The target was the endoribonuclease YoeB from Ligilactobacillus.

Target sequence: MKLNVTFTTNAWNQMTEVIRTDKRMAKQVIKLIDDTVRNPFSGLGKPEPLKMELQGFWSKRVDKKNRMVYRVTSEAIEIIAIKGHYE

Starting nanobody, numbered sequentially along its chain: QVQLQESGGGLVQAGGSLRLSCVASGRTNAVDNVVWFRQAPGKERKFVAAIIEDRIYYAESVKGRFTISRDNAKNTVHLQMNSLKPEDTAVYYCHSMDLALNKAYWGKGTQVTVSS

A model of the two together, with the target as the first chain:
Amino acid sequence: MKLNVTFTTNAWNQMTEVIRTDKRMAKQVIKLIDDTVRNPFSGLGKPEPLKMELQGFWSKRVDKKNRMVYRVTSEAIEIIAIKGHYE
Amino acid sequence: QVQLQESGGGLVQAGGSLRLSCVASGRTNAVDNVVWFRQAPGKERKFVAAIIEDRIYYAESVKGRFTISRDNAKNTVHLQMNSLKPEDTAVYYCHSMDLALNKAYWGKGTQVTVSS
């Protein structure tokens, strides 16, 4: 049973910018999202639980500079960012 | 405030079984979303199993051998570990996520040692 994928407005704006300006990164993000639906806590991108104000959220590496930040619910993978690095 | 306490670790021979428990105190929904991790000496922490409300996930290395379950009445999540291998030797941590409050909690861990 497959989880839905949702984007916050921020994450969606980042995704549309990346699609326009960095095709390689766009492909990596898509690949990472597809893997995360099947493997929310393992698999690609070295998933790690986040701390502090993002407790309950997870991070997967998109590339050296960028992380996908997401939350896992029973219904969806909720993506809140795909650019930047939150530790 | 939520506090998590793991128990059930110990020394067991290969092929044996252990049952880990993660008991939460402080809130009744503190075990709705729980992830088990393990960390062997000198190694990175690795995902083992998760229960996210009504969905269950396992790492490939433990599928068919480990079973995660929740007892809401006792505010507890269990990890039944069968057919244990020396590779399962690690400190096991439970991690609880409260999605309503955007808070997360860690237990202090319980040692599992599987001898050949």

All structures and outcomes described here were computed, and none was measured in an experiment.

The first variant combined I52Y/Y57L/L99W/A104V. In the binder's CDR2, Ile52 had touched target Phe41 and Thr73, and Tyr57 target Pro40 and Phe41. In CDR3, Leu99 had met target Arg71 and Thr73, and Ala104 target Gln55. The changes left the nanobody a weaker predicted binder, so the starting design remained the baseline. No reliable binding geometry emerged, and no single change could be blamed.

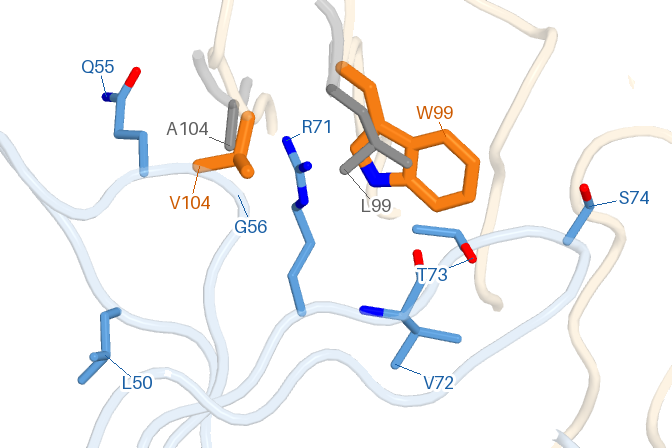
L99W and A104V are shown near target Gln55, Arg71 and Thr73, with old side chains gray, new ones orange and target residues blue. Throughout, dashed lines are the polar contacts of just the one model drawn; the text counts only contacts that most of the models share.

D54M replaced a CDR2 aspartate that had only grazed target Ser74. In the prediction, this mutant looked like a step backward. It could not be placed on the target with confidence, and so marginal an original contact did not explain the loss.

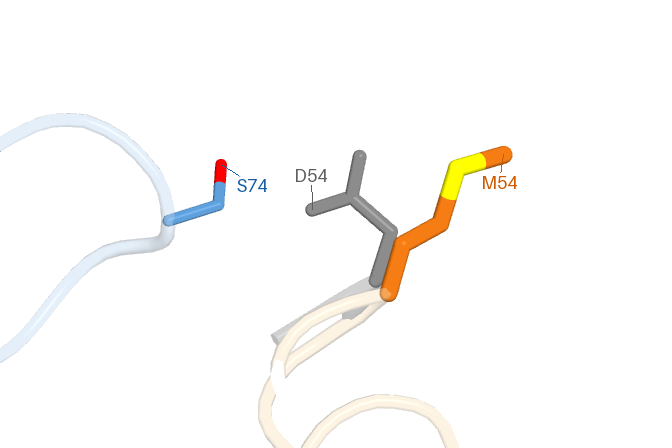
D54M is shown beside target Ser74.

The binder was next altered by M97E, at a CDR3 methionine that had rested against target Gly56 and Trp58. Its modelled grip was thereby loosened. The change put a carboxylate in place of a nonpolar thioether, but without a dependable pose the cause remained open.

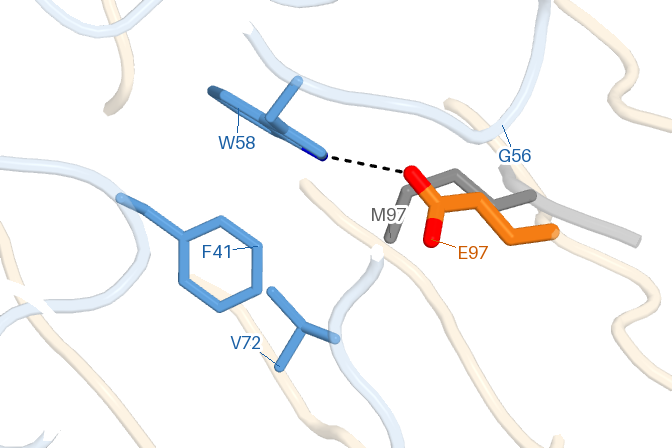
M97E is shown near target Gly56 and Trp58.

A50P/D54F/L99I/A104I changed an alanine lying against target Phe41, along with the binder residues facing target Ser74, Arg71 and Gln55. This variant was predicted to engage the target less strongly than the baseline did. Its placement was uncertain. Proline and the branched isoleucines may have constrained the backbone unfavorably, although their effects were not separated.

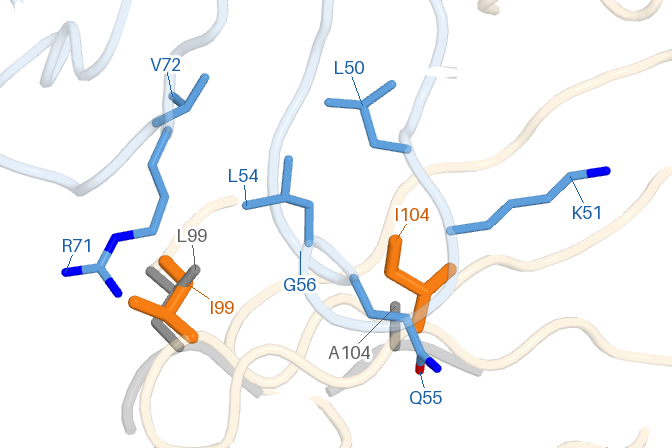
L99I and A104I are overlaid on the earlier design's pose, near target Gln55, Gly56 and Arg71.

N102Y replaced a CDR3 asparagine that had touched target Phe57 and formed a hydrogen bond with target Arg71. With this change alone, the target was expected to be held more weakly. No trustworthy complex was available to show why.

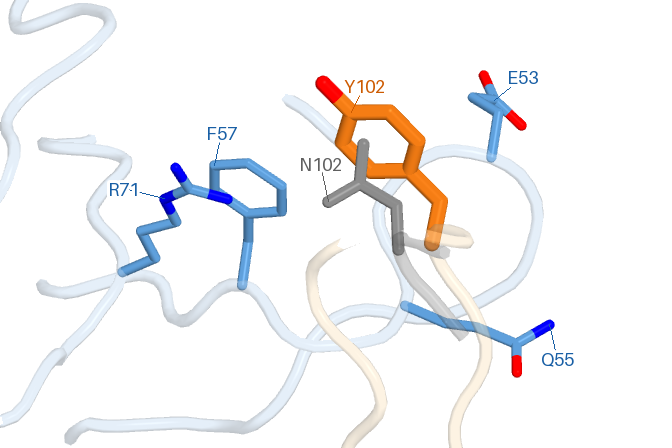
N102Y is shown beside target Phe57 and Arg71.

V31R/D54T/M97E/N102Y joined the changes facing target Trp58 and Phe57 to one at binder Val31, which had no lasting contact, and one at binder Asp54, near target Ser74. Together they left the nanobody a far stronger predicted binder, and it became the baseline.

Binder Glu97 kept the packing against target Gly56 and Trp58 and added a hydrogen bond to the tryptophan, whose indole NH is a natural donor for a carboxylate. Binder Tyr102 lay against target Phe57 and Arg71 and hydrogen-bonded to the latter, a setting that plausibly suited an aromatic ring with a polar tip. Elsewhere, binder Asn33 bonded to the backbone of target Val72, binder Ile52 packed against that valine, and binder Glu44 formed a salt bridge with target Lys46. Since M97E and N102Y had each lost ground alone, the gain apparently depended on the combination.

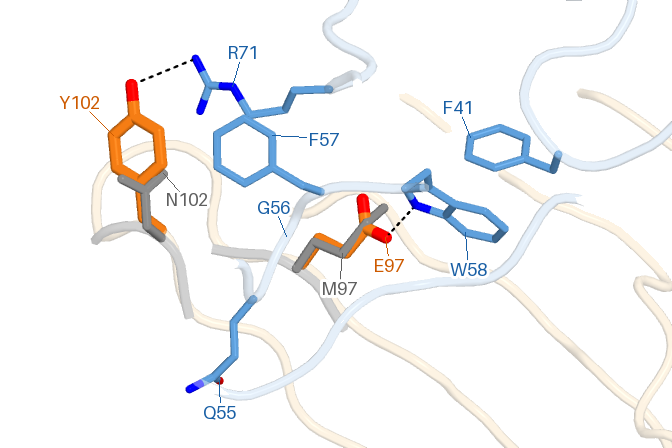
N102Y and M97E are shown with target Gly56, Phe57, Trp58 and Arg71.

In N29I/R55N/L101A, only binder Arg55 had been in steady contact, bonding to the backbone of target Met1 and Ser74 and touching target Leu3. The mutant looked like an improvement in the calculations and was carried forward. Binder Asn55 kept only the bond to target Ser74, while binder Val35 and Glu97 lost their packing on target Phe41 and Trp58, respectively. These sparser contacts did not account for the gain.

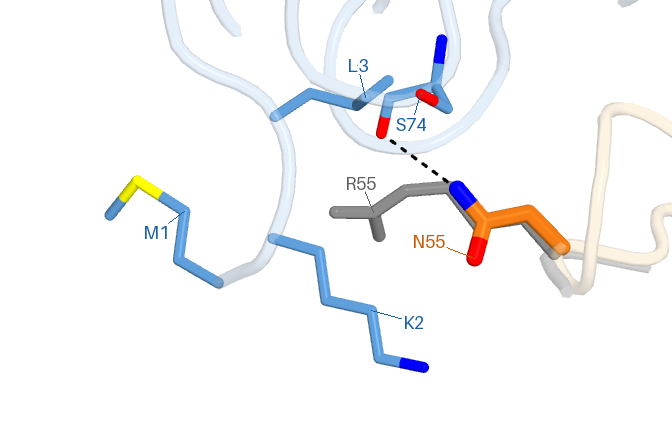
R55N is shown near target Met1, Leu3 and Ser74.

The binder was then altered by Y57M/L99M/A104S, at residues that had covered target Pro40, Phe41, Arg71, Thr73 and Gln55. Its computed grip was greatly loosened. Binder Met57 retained the tyrosine's partners, and Met99 and Ser104 kept their backbone hydrogen bonds, but their packing on target Thr73 and Gln55 disappeared. Binder Phe37 also left target Pro49. Preserving those bonds seemed insufficient when the side chains fitted less well.

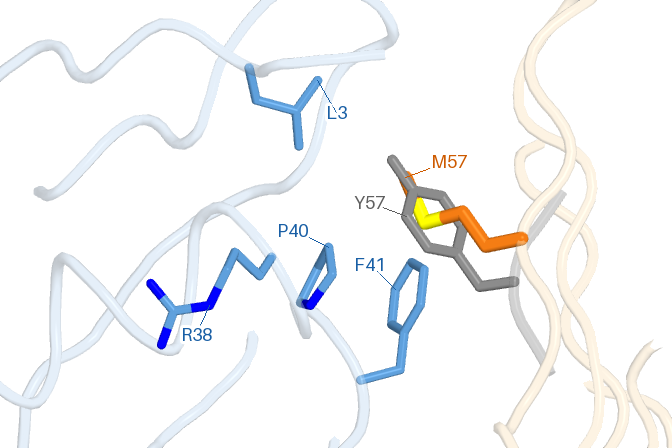
Y57M is shown beside target Pro40 and Phe41.

A50M/Y57D/L99M/Y102F changed two binder residues bordering target Phe41 and two bordering target Arg71. The variant was predicted to engage the target far less strongly than the baseline did. Binder Met50 reached target Met1, but Asp57 made no stable contact. Binder Met99 lost target Thr73, and binder Phe102 lost target Arg71. A short, charged aspartate was probably a poor substitute for a ring on a nonpolar patch, though it was not tested alone.

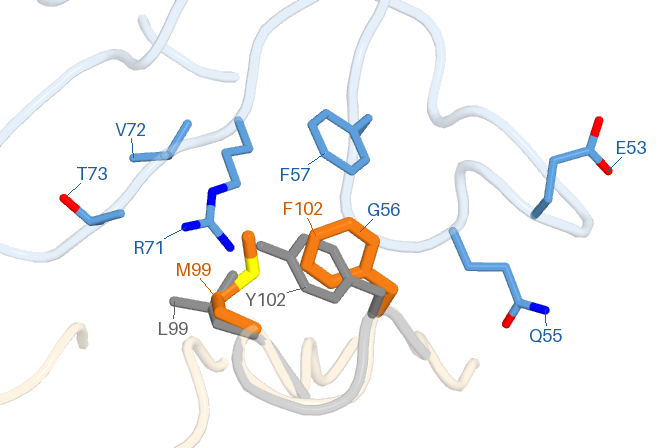
L99M and Y102F are shown with target Phe57, Arg71 and Thr73.

I52T shortened a CDR2 side chain that had touched target Phe41, Val72 and Ser74. With this change, the target was expected to be held more tightly, and the variant became the baseline. Binder Thr52 touched only target Phe41, which binder Val35 also regained. Binder Thr54 now packed on target Met1 and bonded to the backbone of target Ser74, taking over that bond from binder Asn55. The smaller, still branched residue may have let the loop settle differently, outweighing the contacts that binder Glu53 and Leu99 lost with target Ser74 and Thr73.

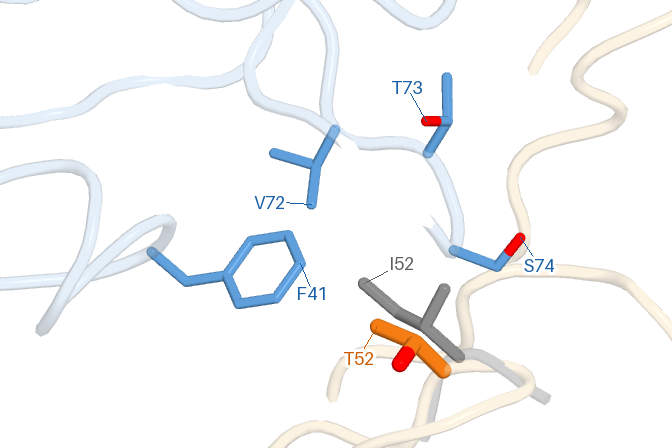
I52T is shown among target Phe41, Val72, Thr73 and Ser74.

N33L/Y57W/E97P/A104V removed the side chains that had hydrogen-bonded to target Val72 and Trp58, and enlarged those meeting target Phe41 and Gln55. It left the nanobody a much weaker predicted binder. No convincing pose was found. Neither leucine nor proline could supply the former side-chain bonds, which may have contributed.

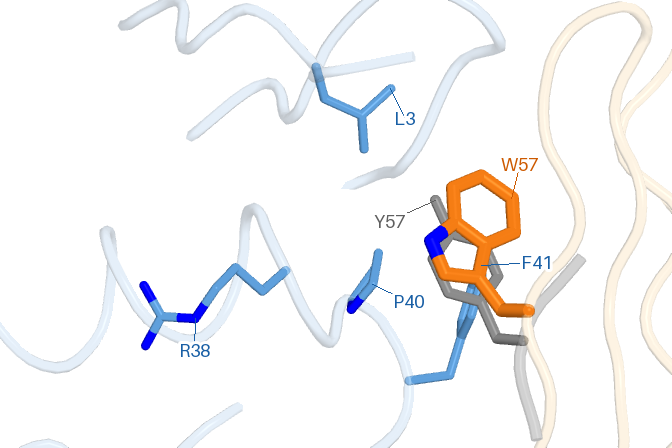
Y57W is shown near target Arg38, Pro40 and Phe41.

T52D/T54E/Y57N changed the CDR2 residues that had spanned target Met1, Pro40, Phe41 and Ser74. As modelled, the mutant looked like a long step backward. Its position on the target was unresolved, but placing carboxylates and an amide around a largely nonpolar patch would plausibly have carried a desolvation cost.

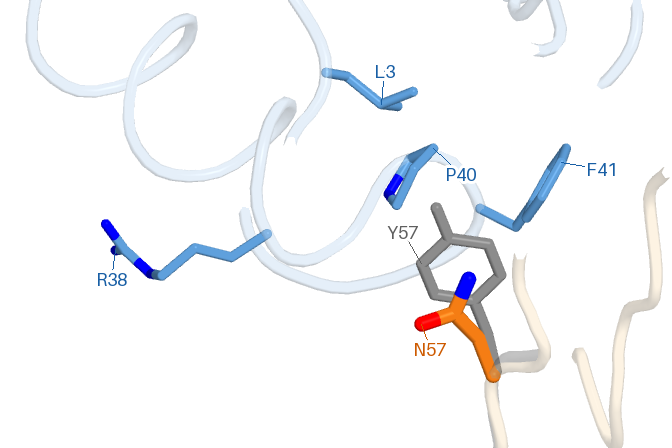
Y57N is overlaid on the earlier design's pose, beside target Pro40 and Phe41.

The binder was altered by Y57K alone, removing the ring that had lain against target Pro40 and Phe41. Its predicted grip was sharply loosened. Binder Lys57 still touched target Pro40 and gained a hydrogen bond to the backbone of target Arg38, but no longer met Phe41. Binder Asn55 also lost its packing on target Met1. The new polar bond apparently could not replace the aromatic contact.

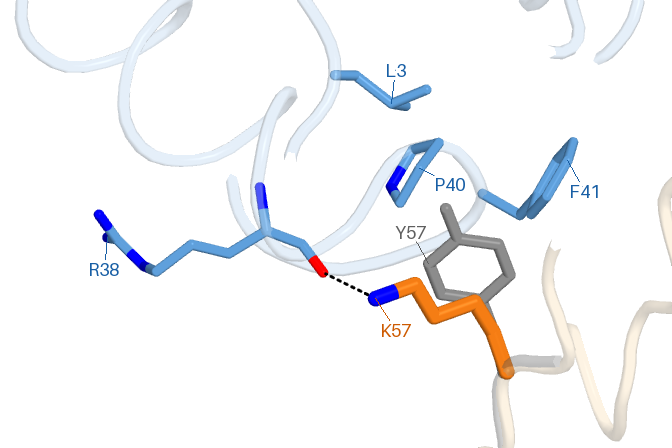
Y57K is shown with target Arg38, Pro40 and Phe41.

A104L enlarged a CDR3 alanine that had both packed against target Gln55 and bonded to it through the backbone. The variant was computed to engage the target far less strongly than the baseline did. The leucine kept the packing but lost the bond, and binder Val35, Glu97 and Trp106 parted from target Trp58, Gly56 and Pro49, respectively. The extra bulk probably pushed the neighboring surfaces apart.

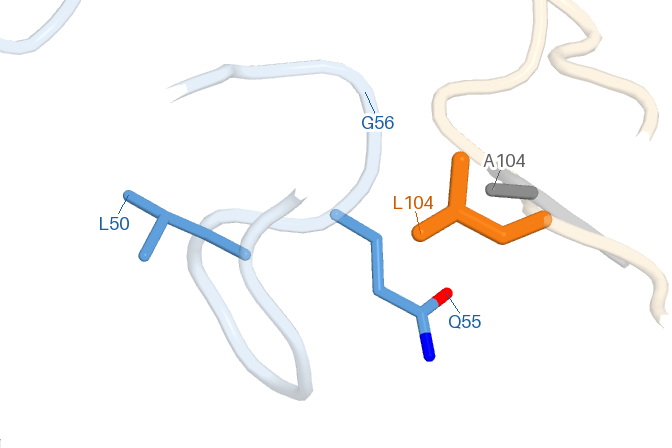
A104L is shown beside target Leu50, Gln55 and Gly56.

T52G/E53R/Y57W/Y102S replaced two binder residues on target Phe41, a glutamate that had brushed target Ser74, and the tyrosine on target Phe57 and Arg71. With these changes, the target was expected to be held more weakly. Binder Trp57 kept the old contacts and added target Val72, and binder Arg53 packed on target Ser74. However, binder Gly52 and Thr54 lost their contacts, and Ser102 only skimmed the surface. The losses seemed to outweigh the added packing.

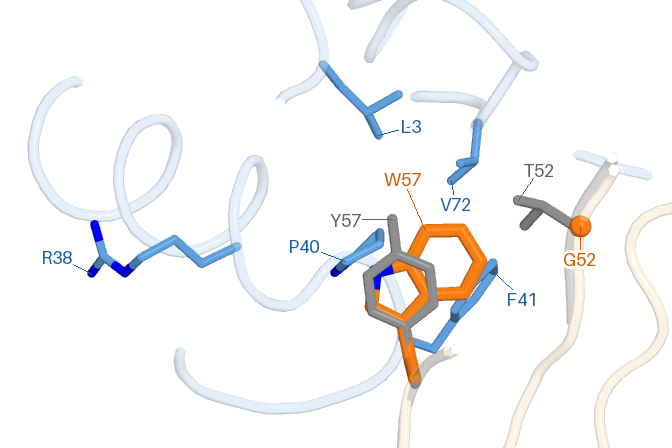
Y57W and T52G are shown near target Pro40, Phe41 and Val72.

T52Q/E53P/L99W changed the binder residues next to target Phe41, Ser74 and Arg71, respectively. It left the nanobody a far weaker binder in the prediction. Binder Gln52 traded its packing for a bond to the backbone of target Thr73, and binder Pro53 made no lasting contact. Binder Trp99 kept its backbone bond but shifted its packing to target Val72, Thr73 and Ser74, while binder Thr54 lost its bond to that serine. Crowding of CDR2, or its stiffening by proline, may have been responsible.

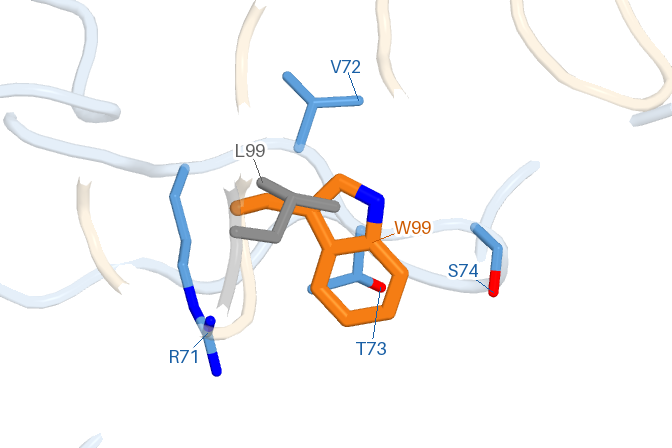
L99W is shown along target Arg71, Val72, Thr73 and Ser74.

The best design overall carried N29I/V31R/I52T/D54T/R55N/M97E/L101A/N102Y. It had a confidently modelled interface and was predicted to bind far better than the starting nanobody.

Final sequence: QVQLQESGGGLVQAGGSLRLSCVASGRTIARDNVVWFRQAPGKERKFVAAITETNIYYAESVKGRFTISRDNAKNTVHLQMNSLKPEDTAVYYCHSEDLAAYKAYWGKGTQVTVSS

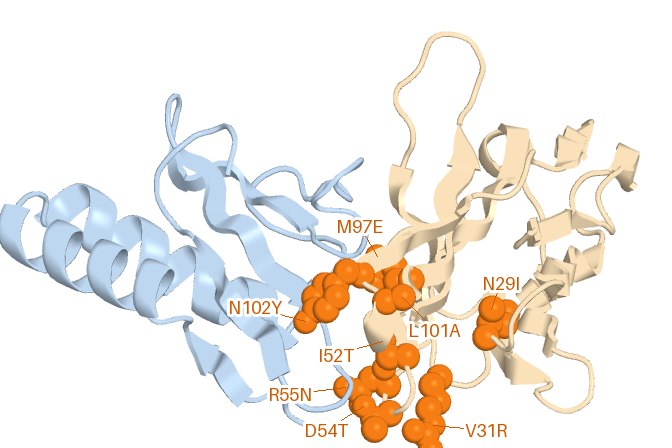
The whole final complex is shown with the target pale blue, the binder pale orange and the side chains that differ from the start as orange spheres.

The predictions favored a binder that surrounded target Phe41 with Val35, Phe47, Ala50, a compact Thr52 and an aromatic Tyr57, while framework Phe37 and Trp106 covered target Pro49. Short polar side chains at binder positions 33, 54 and 55 supplied hydrogen bonds to the target backbone. In CDR3, the preferred arrangement set Glu97 against target Trp58 and Tyr102 against target Phe57 and Arg71, although these two succeeded only within a combination. Binder Leu99 and a small Ala104 supported backbone bonds to target Arg71 and Gln55.

The clearest things to avoid, each tested alone, were lysine in place of the ring at binder position 57 and the bulk of leucine at 104. Every variant that replaced binder Leu99, or put tyrosine, aspartate, glycine or glutamine at 52, was also predicted to bind less well, though always alongside other changes.